Biochemist: A phenylalanine on a loop stands out at this site on 3-demethoxyubiquinol 3-hydroxylase from Nitrosomonas europaea, near a largely hydrophobic helix bearing two aspartates.

The target sequence is: MLNIDKLIIGFDSALRTLLAPANTLRPVPGKDLPENELSEIEKRESAALMRINHVGEVCAQALYQGQALTARNDRVRQALDQAAREETEHLAWTERRIAELGGRKSFLNPLWYGGSFTLGLVAGVLGDKWNLGFLAETERQVEAHLADHLQRLPHQDVRSRAIVTQMKVDEACHATMAVSHGGGQLPAPVKVAMKFSSRIMTRTAYWV

The starting minibinder, 69 residues long, is: MLELLLLFYIFYYYIFIFIAALVEYKEKNTKDEEKKEELQEIKGRIYEYGYEYFSSMFSFLIEEAKKEQ

Predicted structure:
Amino acid sequence: MLNIDKLIIGFDSALRTLLAPANTLRPVPGKDLPENELSEIEKRESAALMRINHVGEVCAQALYQGQALTARNDRVRQALDQAAREETEHLAWTERRIAELGGRKSFLNPLWYGGSFTLGLVAGVLGDKWNLGFLAETERQVEAHLADHLQRLPHQDVRSRAIVTQMKVDEACHATMAVSHGGGQLPAPVKVAMKFSSRIMTRTAYWV
Amino acid sequence: MLELLLLFYIFYYYIFIFIAALVEYKEKNTKDEEKKEELQEIKGRIYEYGYEYFSSMFSFLIEEAKKEQ
């Protein structure tokens, strides 16, 4: 049921997720590593890849927030709570590295947020297997993109590589946890659709 | 592509204005000082983060328009 207070609070939550500085409890991976000299081309490439990573974390946060509004089971919320904390840290790590590289976040983040939030609402209504299944598949696809980014990041950008390496570890743990708490396999057509959407998203976020 | 980004900008600009108006309406019509203060904080975030976001995107749109000349 929509009312003015819920609309305002929901908008403020989205605003803080998208535009407010994110917080991190763990130290940023690679903070003690040297800031090696990067050419302007290398800085732009690193910033673009980190922008894609940041978009992935925006989507994860939005998915959780949408799932929470329609979730049927508090155990699903508890299973997602640790992942959500680490997702918030990833948001902080990527946005700080983007700033260090002189880059910017995606201007389409409200679009990425809105789509993922809507998917989360639907997943929560469909039930806990679908909720955890969507989470698990999202985390696996993010892990694959992070692996690709490690191949593409400039060799000497050791700070960005440290962040991506730790994020890849965290995402693998999140996928395993979702399955262990009852996440079901998604039908193959749904997986294909998610992969296609993710490809469009990452191609777009690279430039915008 | 540039036209789509401009439409996106305009669409979300009006959403920000609409929500700011709702917050001001609720702020004006509430007697609870604690809730009023919370709404003022929300309003402040809308103006601050909105200004930064739309200013950055406007600068980007201008630069992209120059490239198409």

How do they meet?

Structural biologist: That residue is target Phe107. The binder's two helices lie across its loop and the target's N-terminal helix, forming salt bridges to target Asp5 and Asp12. All structures and binding effects here are computed, not measured. Each candidate edits the best binder so far, the incumbent, and is compared with it.

Biochemist: What does p.Val23Trp do in the binder's first helix?

Structural biologist: It is predicted to diminish binding greatly. Binder Val23 rests against target Ile8, whereas the tryptophan variant cannot be placed reliably. The indole is probably too bulky for that space.

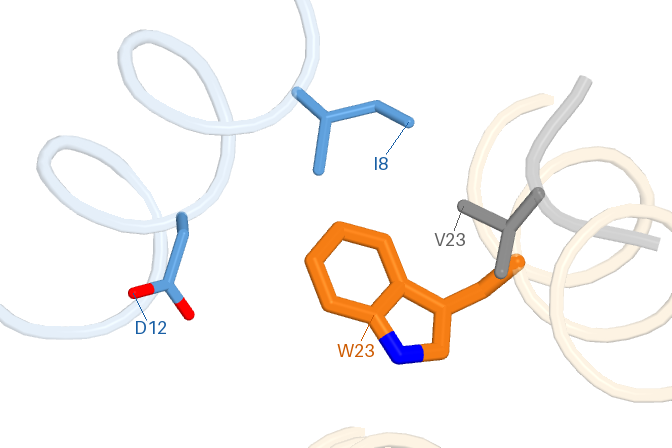
The p.Val23Trp edit near target Ile8 and Asp12, with the old side chain gray, the new one orange and target residues blue. Only one of the repeated predictions is pictured each time, with dashes for its possible hydrogen bonds; a bond that most other predictions lack is treated as absent in the text.

Biochemist: And p.Arg45Gln, in the second helix?

Structural biologist: This candidate is predicted to bind far more weakly. Binder Arg45 forms a salt bridge with target Asp12 and lies against target Arg16 despite their like charges. Glutamine yields no dependable arrangement, suggesting that the bridge outweighs any repulsion.

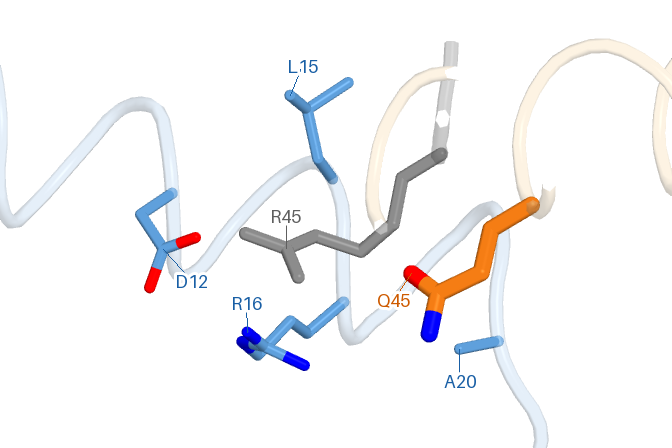
The p.Arg45Gln edit with target Asp12, Leu15, Arg16 and Ala20.

Biochemist: What about p.Lys26Tyr, p.Lys35Arg and p.Ile46Leu together?

Structural biologist: They are predicted to diminish binding. Binder Tyr26 touches target Met1 and Ile4 but gives up lysine's contact with Ile8 and bridge to Asp5. Binder Arg35 preserves its own bridge, and Leu46 reaches target Leu15 as well as Phe11. The lost charge may matter, but no edit is isolated.

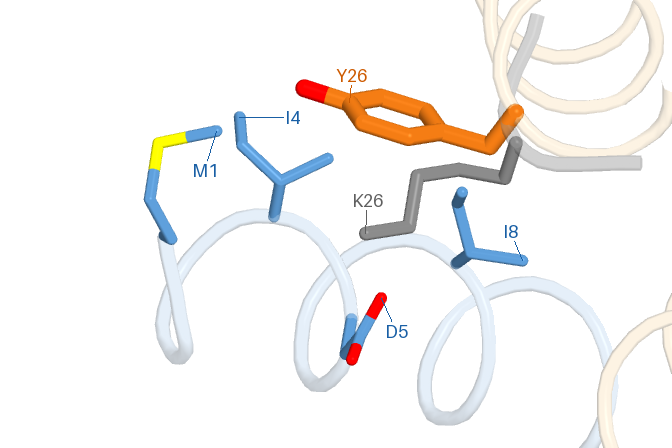
The p.Lys26Tyr edit with target Met1, Ile4, Asp5 and Ile8.

Biochemist: How do p.Ile19Leu, p.Arg45Met and p.Met57Leu fare?

Structural biologist: The candidate is predicted to bind more weakly. It docks differently: binder Leu19 meets target Leu111 and Trp112, binder Met45 sits around target Phe196 and Ile200, and binder Leu57 finds target Phe134. Losing the bridge to target Asp12 may permit the move.

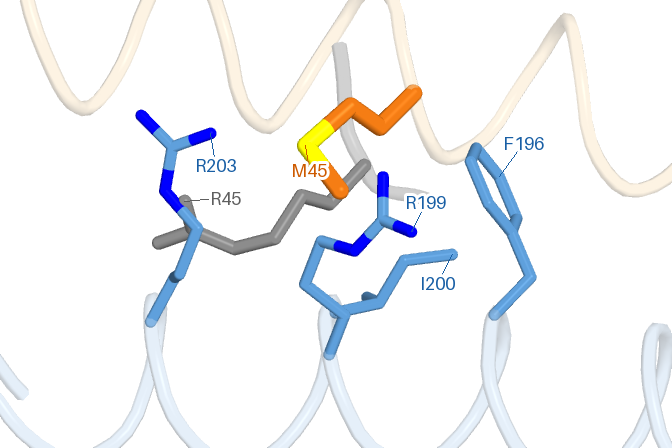
The p.Arg45Met edit with target Phe196, Arg199, Ile200 and Arg203, the old binder overlaid on the new pose.

Biochemist: What happens with p.Val23Ala?

Structural biologist: Predicted binding is essentially unchanged. Alanine still reaches target Ile8, so a smaller side chain seems tolerable. The starting design remains the incumbent.

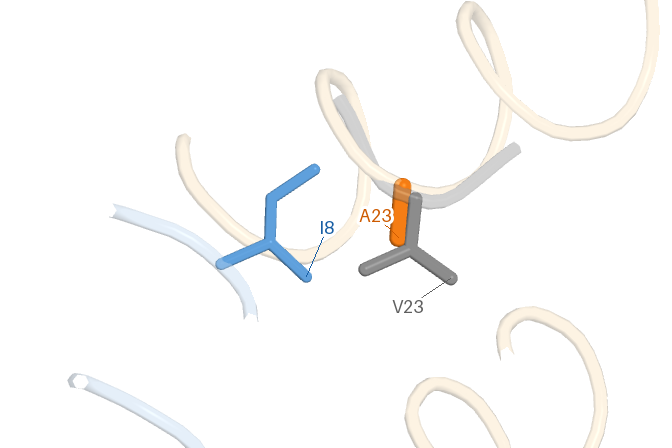
The p.Val23Ala edit beside target Ile8.

Biochemist: And p.Lys26Ala, in the first helix?

Structural biologist: It is predicted to diminish binding. Lysine lays its hydrocarbon stem against target Ile4 and Ile8 while its charged tip pairs with Asp5. Alanine only grazes Ile8, and either loss could contribute in this design.

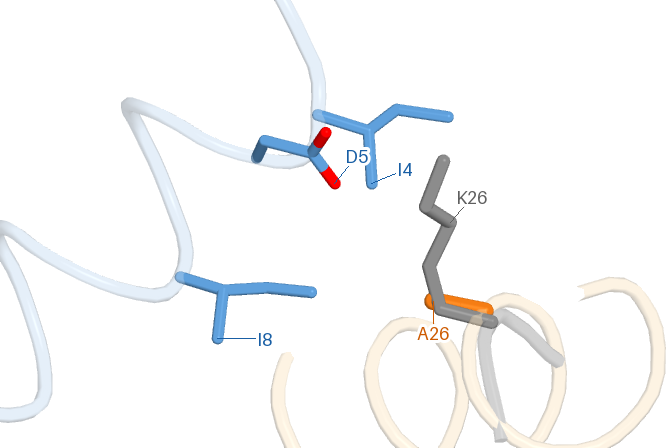
The p.Lys26Ala edit with target Ile4, Asp5 and Ile8.

Biochemist: What of p.Phe8Val, earlier in that helix?

Structural biologist: It is predicted to bind about equally well. Valine loses the ring's contacts with target Leu108 and Pro110, but binder Tyr12 gains a hydrogen bond to the target Phe107 backbone, perhaps compensating. The edit is not kept.

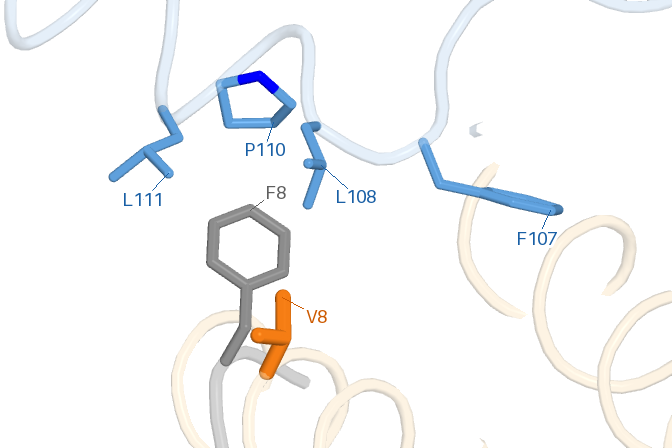
The p.Phe8Val edit with target Phe107, Leu108, Pro110 and Leu111.

Biochemist: How does p.Met57Phe do in the second helix?

Structural biologist: It is predicted to boost binding, and this candidate becomes the incumbent. Both side chains meet target Phe107, but an aromatic partner may fit better in this setting. Binder Phe8 also picks up target Leu111.

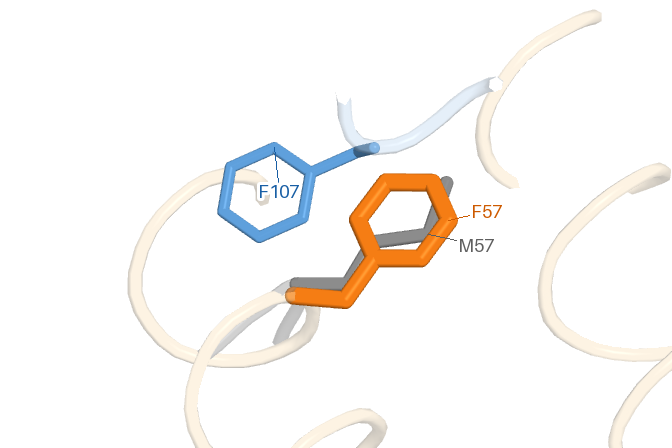
The p.Met57Phe edit beside target Phe107.

Biochemist: What does p.Val23Met do?

Structural biologist: That candidate is predicted to bind much more weakly. Methionine still touches target Ile8, but binder Lys35 loses its bridge to target Asp5, and binder Phe16 and Leu39 lose packing contacts. Taken with tryptophan and alanine, this suggests a size limit.

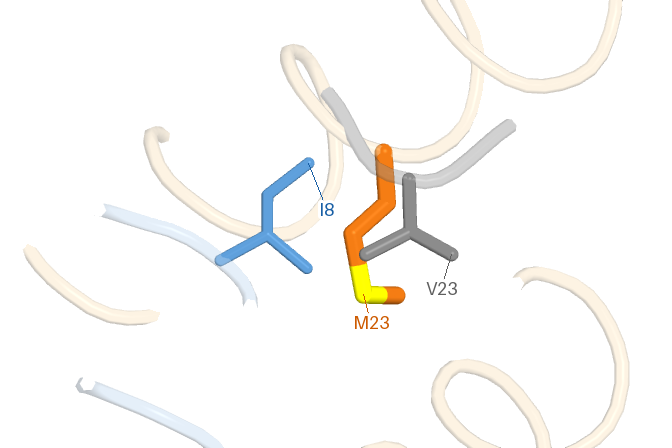
The p.Val23Met edit beside target Ile8.

Biochemist: And p.Ile19Phe, p.Glu38Tyr and p.Ile42Leu together?

Structural biologist: They are predicted to boost binding slightly, and all three carry forward. Binder Phe19 keeps isoleucine's contacts with target Leu7 and Phe11. Binder Tyr38 hydrogen-bonds to target Asp12, where glutamate had no lasting partner, while binder Leu42 retains target Asp12 but loses Ile8. Replacing an acid with a donor near aspartate makes chemical sense, though the credit cannot be divided.

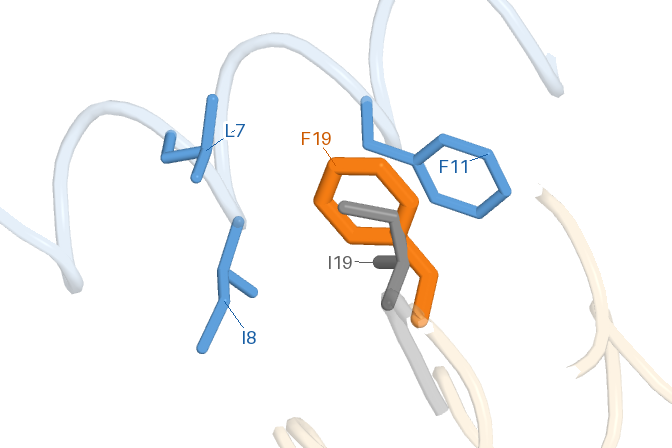
The p.Ile19Phe edit with target Leu7, Ile8 and Phe11.

Biochemist: What about the reversal, p.Phe57Met?

Structural biologist: Predicted binding hardly moves. Methionine again contacts target Phe107, while binder Phe8 loses target Leu111. Phenylalanine's earlier advantage apparently depends on the surrounding sequence, and the contacts do not explain why. The incumbent keeps Phe57.

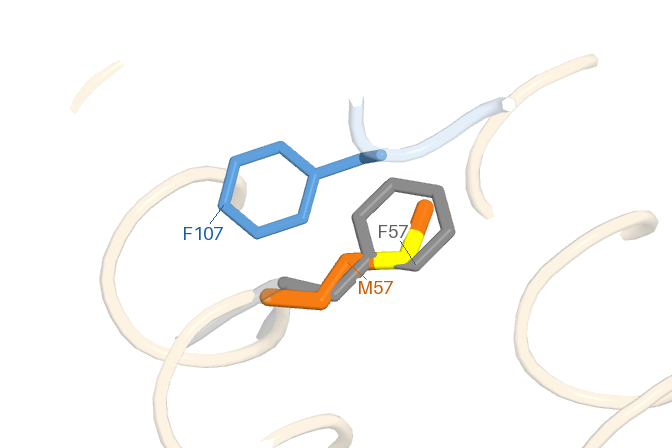
The p.Phe57Met edit beside target Phe107.

Biochemist: How does p.Lys26Ala fare on this incumbent?

Structural biologist: Here it is predicted to leave binding about the same. The bridge to target Asp5 disappears again, but binder Leu22 gains target Leu7. The intervening edits may make the lysine less necessary, although it stays in the incumbent.

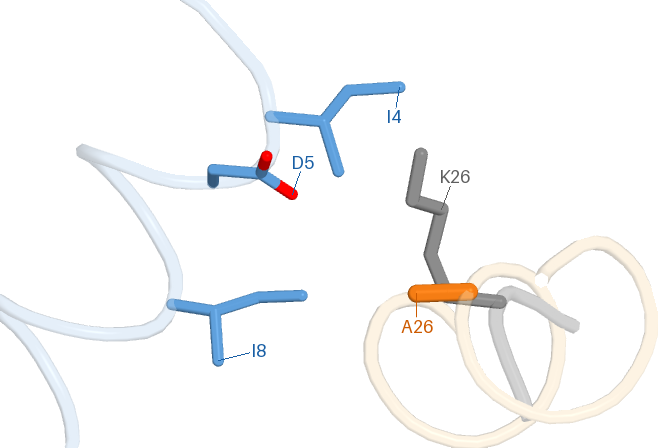
The p.Lys26Ala edit near target Ile4, Asp5 and Ile8.

Biochemist: And p.Leu39Asn, in the second helix?

Structural biologist: No real change in binding is predicted, and the incumbent stands. By now binder Leu39 only brushes target Ile8, as does asparagine, so there is probably little hydrophobic contact to lose.

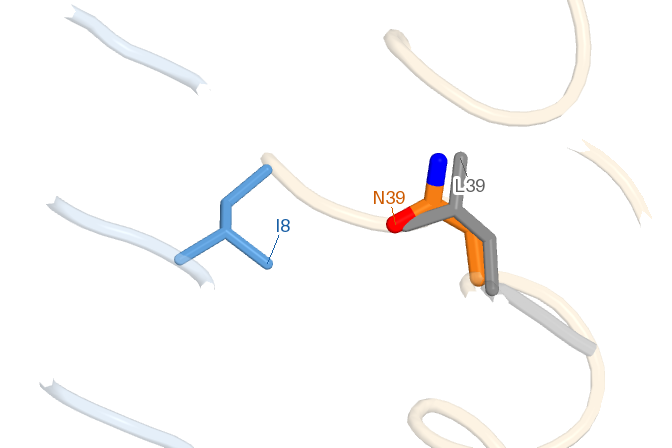
The p.Leu39Asn edit beside target Ile8.

Biochemist: What happens with p.Phe8Tyr?

Structural biologist: The candidate is predicted to bind slightly more tightly and becomes the incumbent. The ring stays against target Leu108 and Leu111, leaving Pro110, and tyrosine adds hydrogen bonds to the backbone of target Phe107 and Leu111. Its hydroxyl plausibly satisfies polar groups that phenylalanine and valine cannot.

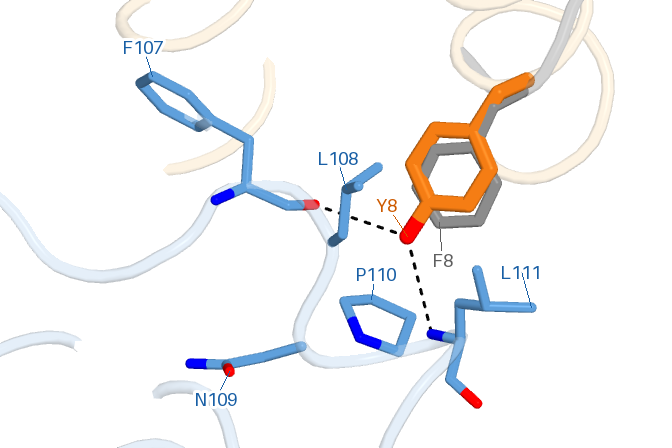
The p.Phe8Tyr edit with target residues Phe107 through Leu111.

Biochemist: What about p.Glu3Lys, p.Tyr12Leu and p.Lys26Ala?

Structural biologist: Predicted binding holds level, and none is kept. Binder position 3 has no stable target partner with either charge, and binder Leu12 meets target Pro110 as tyrosine does. Alanine forfeits the salt bridge, possibly offset by new packing from binder Leu22, Tyr25 and Leu39.

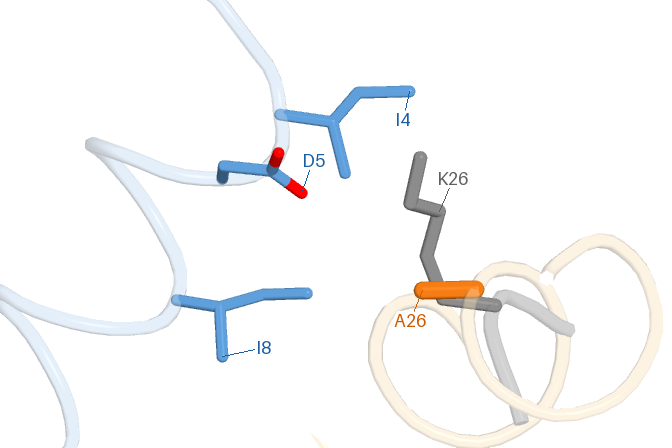
The p.Lys26Ala edit alongside target Ile4, Asp5 and Ile8.

Biochemist: And p.Tyr49Leu, in the second helix?

Structural biologist: It is predicted to bind comparably, so tyrosine stays. Leucine covers target Leu15, Leu19 and Ala20, missing only Pro21 among tyrosine's partners. Hydrophobic coverage seems sufficient there.

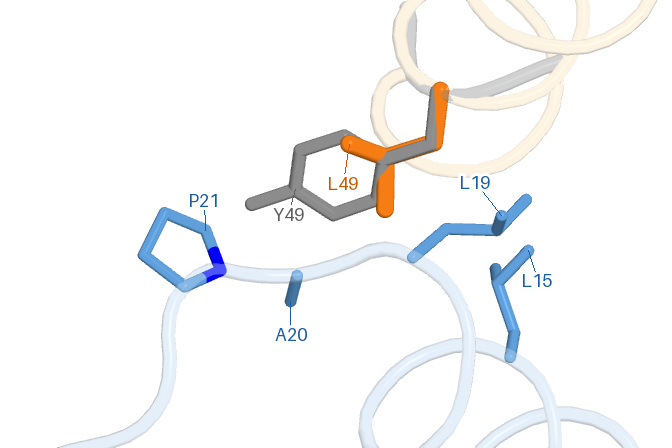
The p.Tyr49Leu edit with target Leu15, Leu19, Ala20 and Pro21.

Biochemist: How do p.Phe19Val, p.Leu22Thr and p.Lys26Tyr do?

Structural biologist: Together they are predicted to diminish binding sharply. Binder Val19 keeps target Phe11 but loses Leu7, binder Thr22 lets go of target Ile4 and Ile8, and binder Tyr26 retains only target Ile4. Thinning the first helix's hydrophobic face while removing a salt bridge is a likely cause.

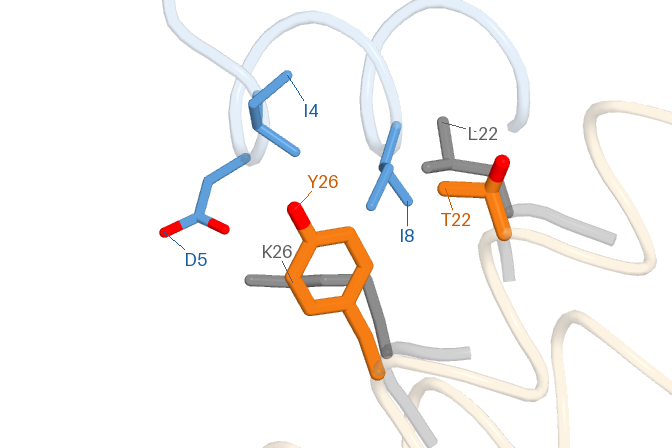
The p.Lys26Tyr and p.Leu22Thr edits with target Ile4, Asp5 and Ile8.

Biochemist: What of p.Tyr8Phe, p.Tyr12Ile and p.Val23Ala?

Structural biologist: This candidate is predicted to bind more weakly. Binder Phe8 cannot make tyrosine's hydrogen bonds, binder Ile12 still meets target Pro110, and binder Ala23 now falls short of target Ile8. Binder Tyr53 also loses its hydrogen bond to the target Phe107 backbone. Several small losses may add up.

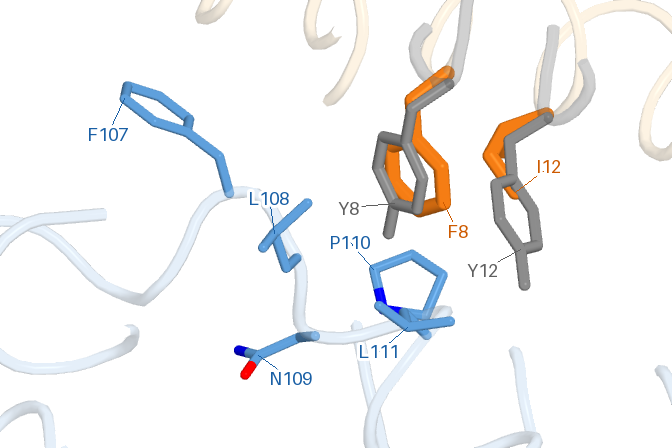
The p.Tyr8Phe and p.Tyr12Ile edits with target residues Phe107 through Leu111.

Biochemist: Which design ranks highest overall?

Structural biologist: The incumbent carrying p.Phe8Tyr, p.Ile19Phe, p.Glu38Tyr, p.Ile42Leu and p.Met57Phe. It is predicted to bind far more tightly than the start, with a confidently modelled interface.

Its sequence is: MLELLLLYYIFYYYIFIFFAALVEYKEKNTKDEEKKEYLQELKGRIYEYGYEYFSSFFSFLIEEAKKEQ

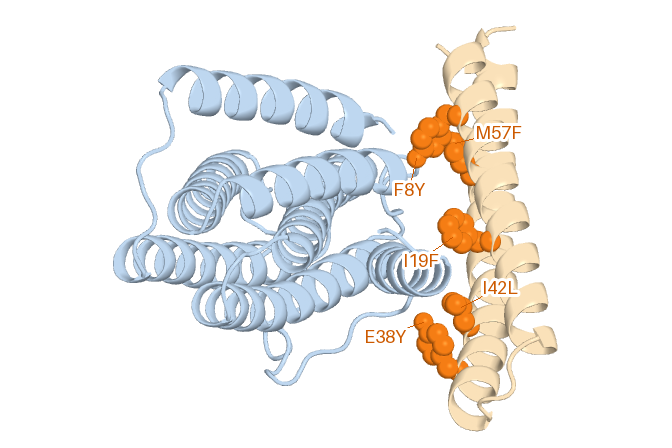
The final complex, with the target pale blue, the binder pale orange and side chains that differ from the start as orange spheres.

Biochemist: So what does this target want from a binder?

Structural biologist: The predictions favor substantial hydrophobic side chains at binder positions 16, 19, 22, 46 and 49, covering the target helix from Ile4 to Leu19, with a small residue at binder position 23. Around the target's Phe107 loop, they favor binder Tyr8 and Tyr53, which combine packing with backbone hydrogen bonds, while Phe57 helps in one setting and matches methionine in another.

The target's acids take polar partners in these models: binder Arg45 and Tyr38 for Asp12, and binder Lys35 and Lys26 for Asp5, though Lys26 appears dispensable in later designs. The predictions argue against bulk at binder position 23, against removing the positive charge at 45, and against shrinking 19 and 22 while placing tyrosine at 26.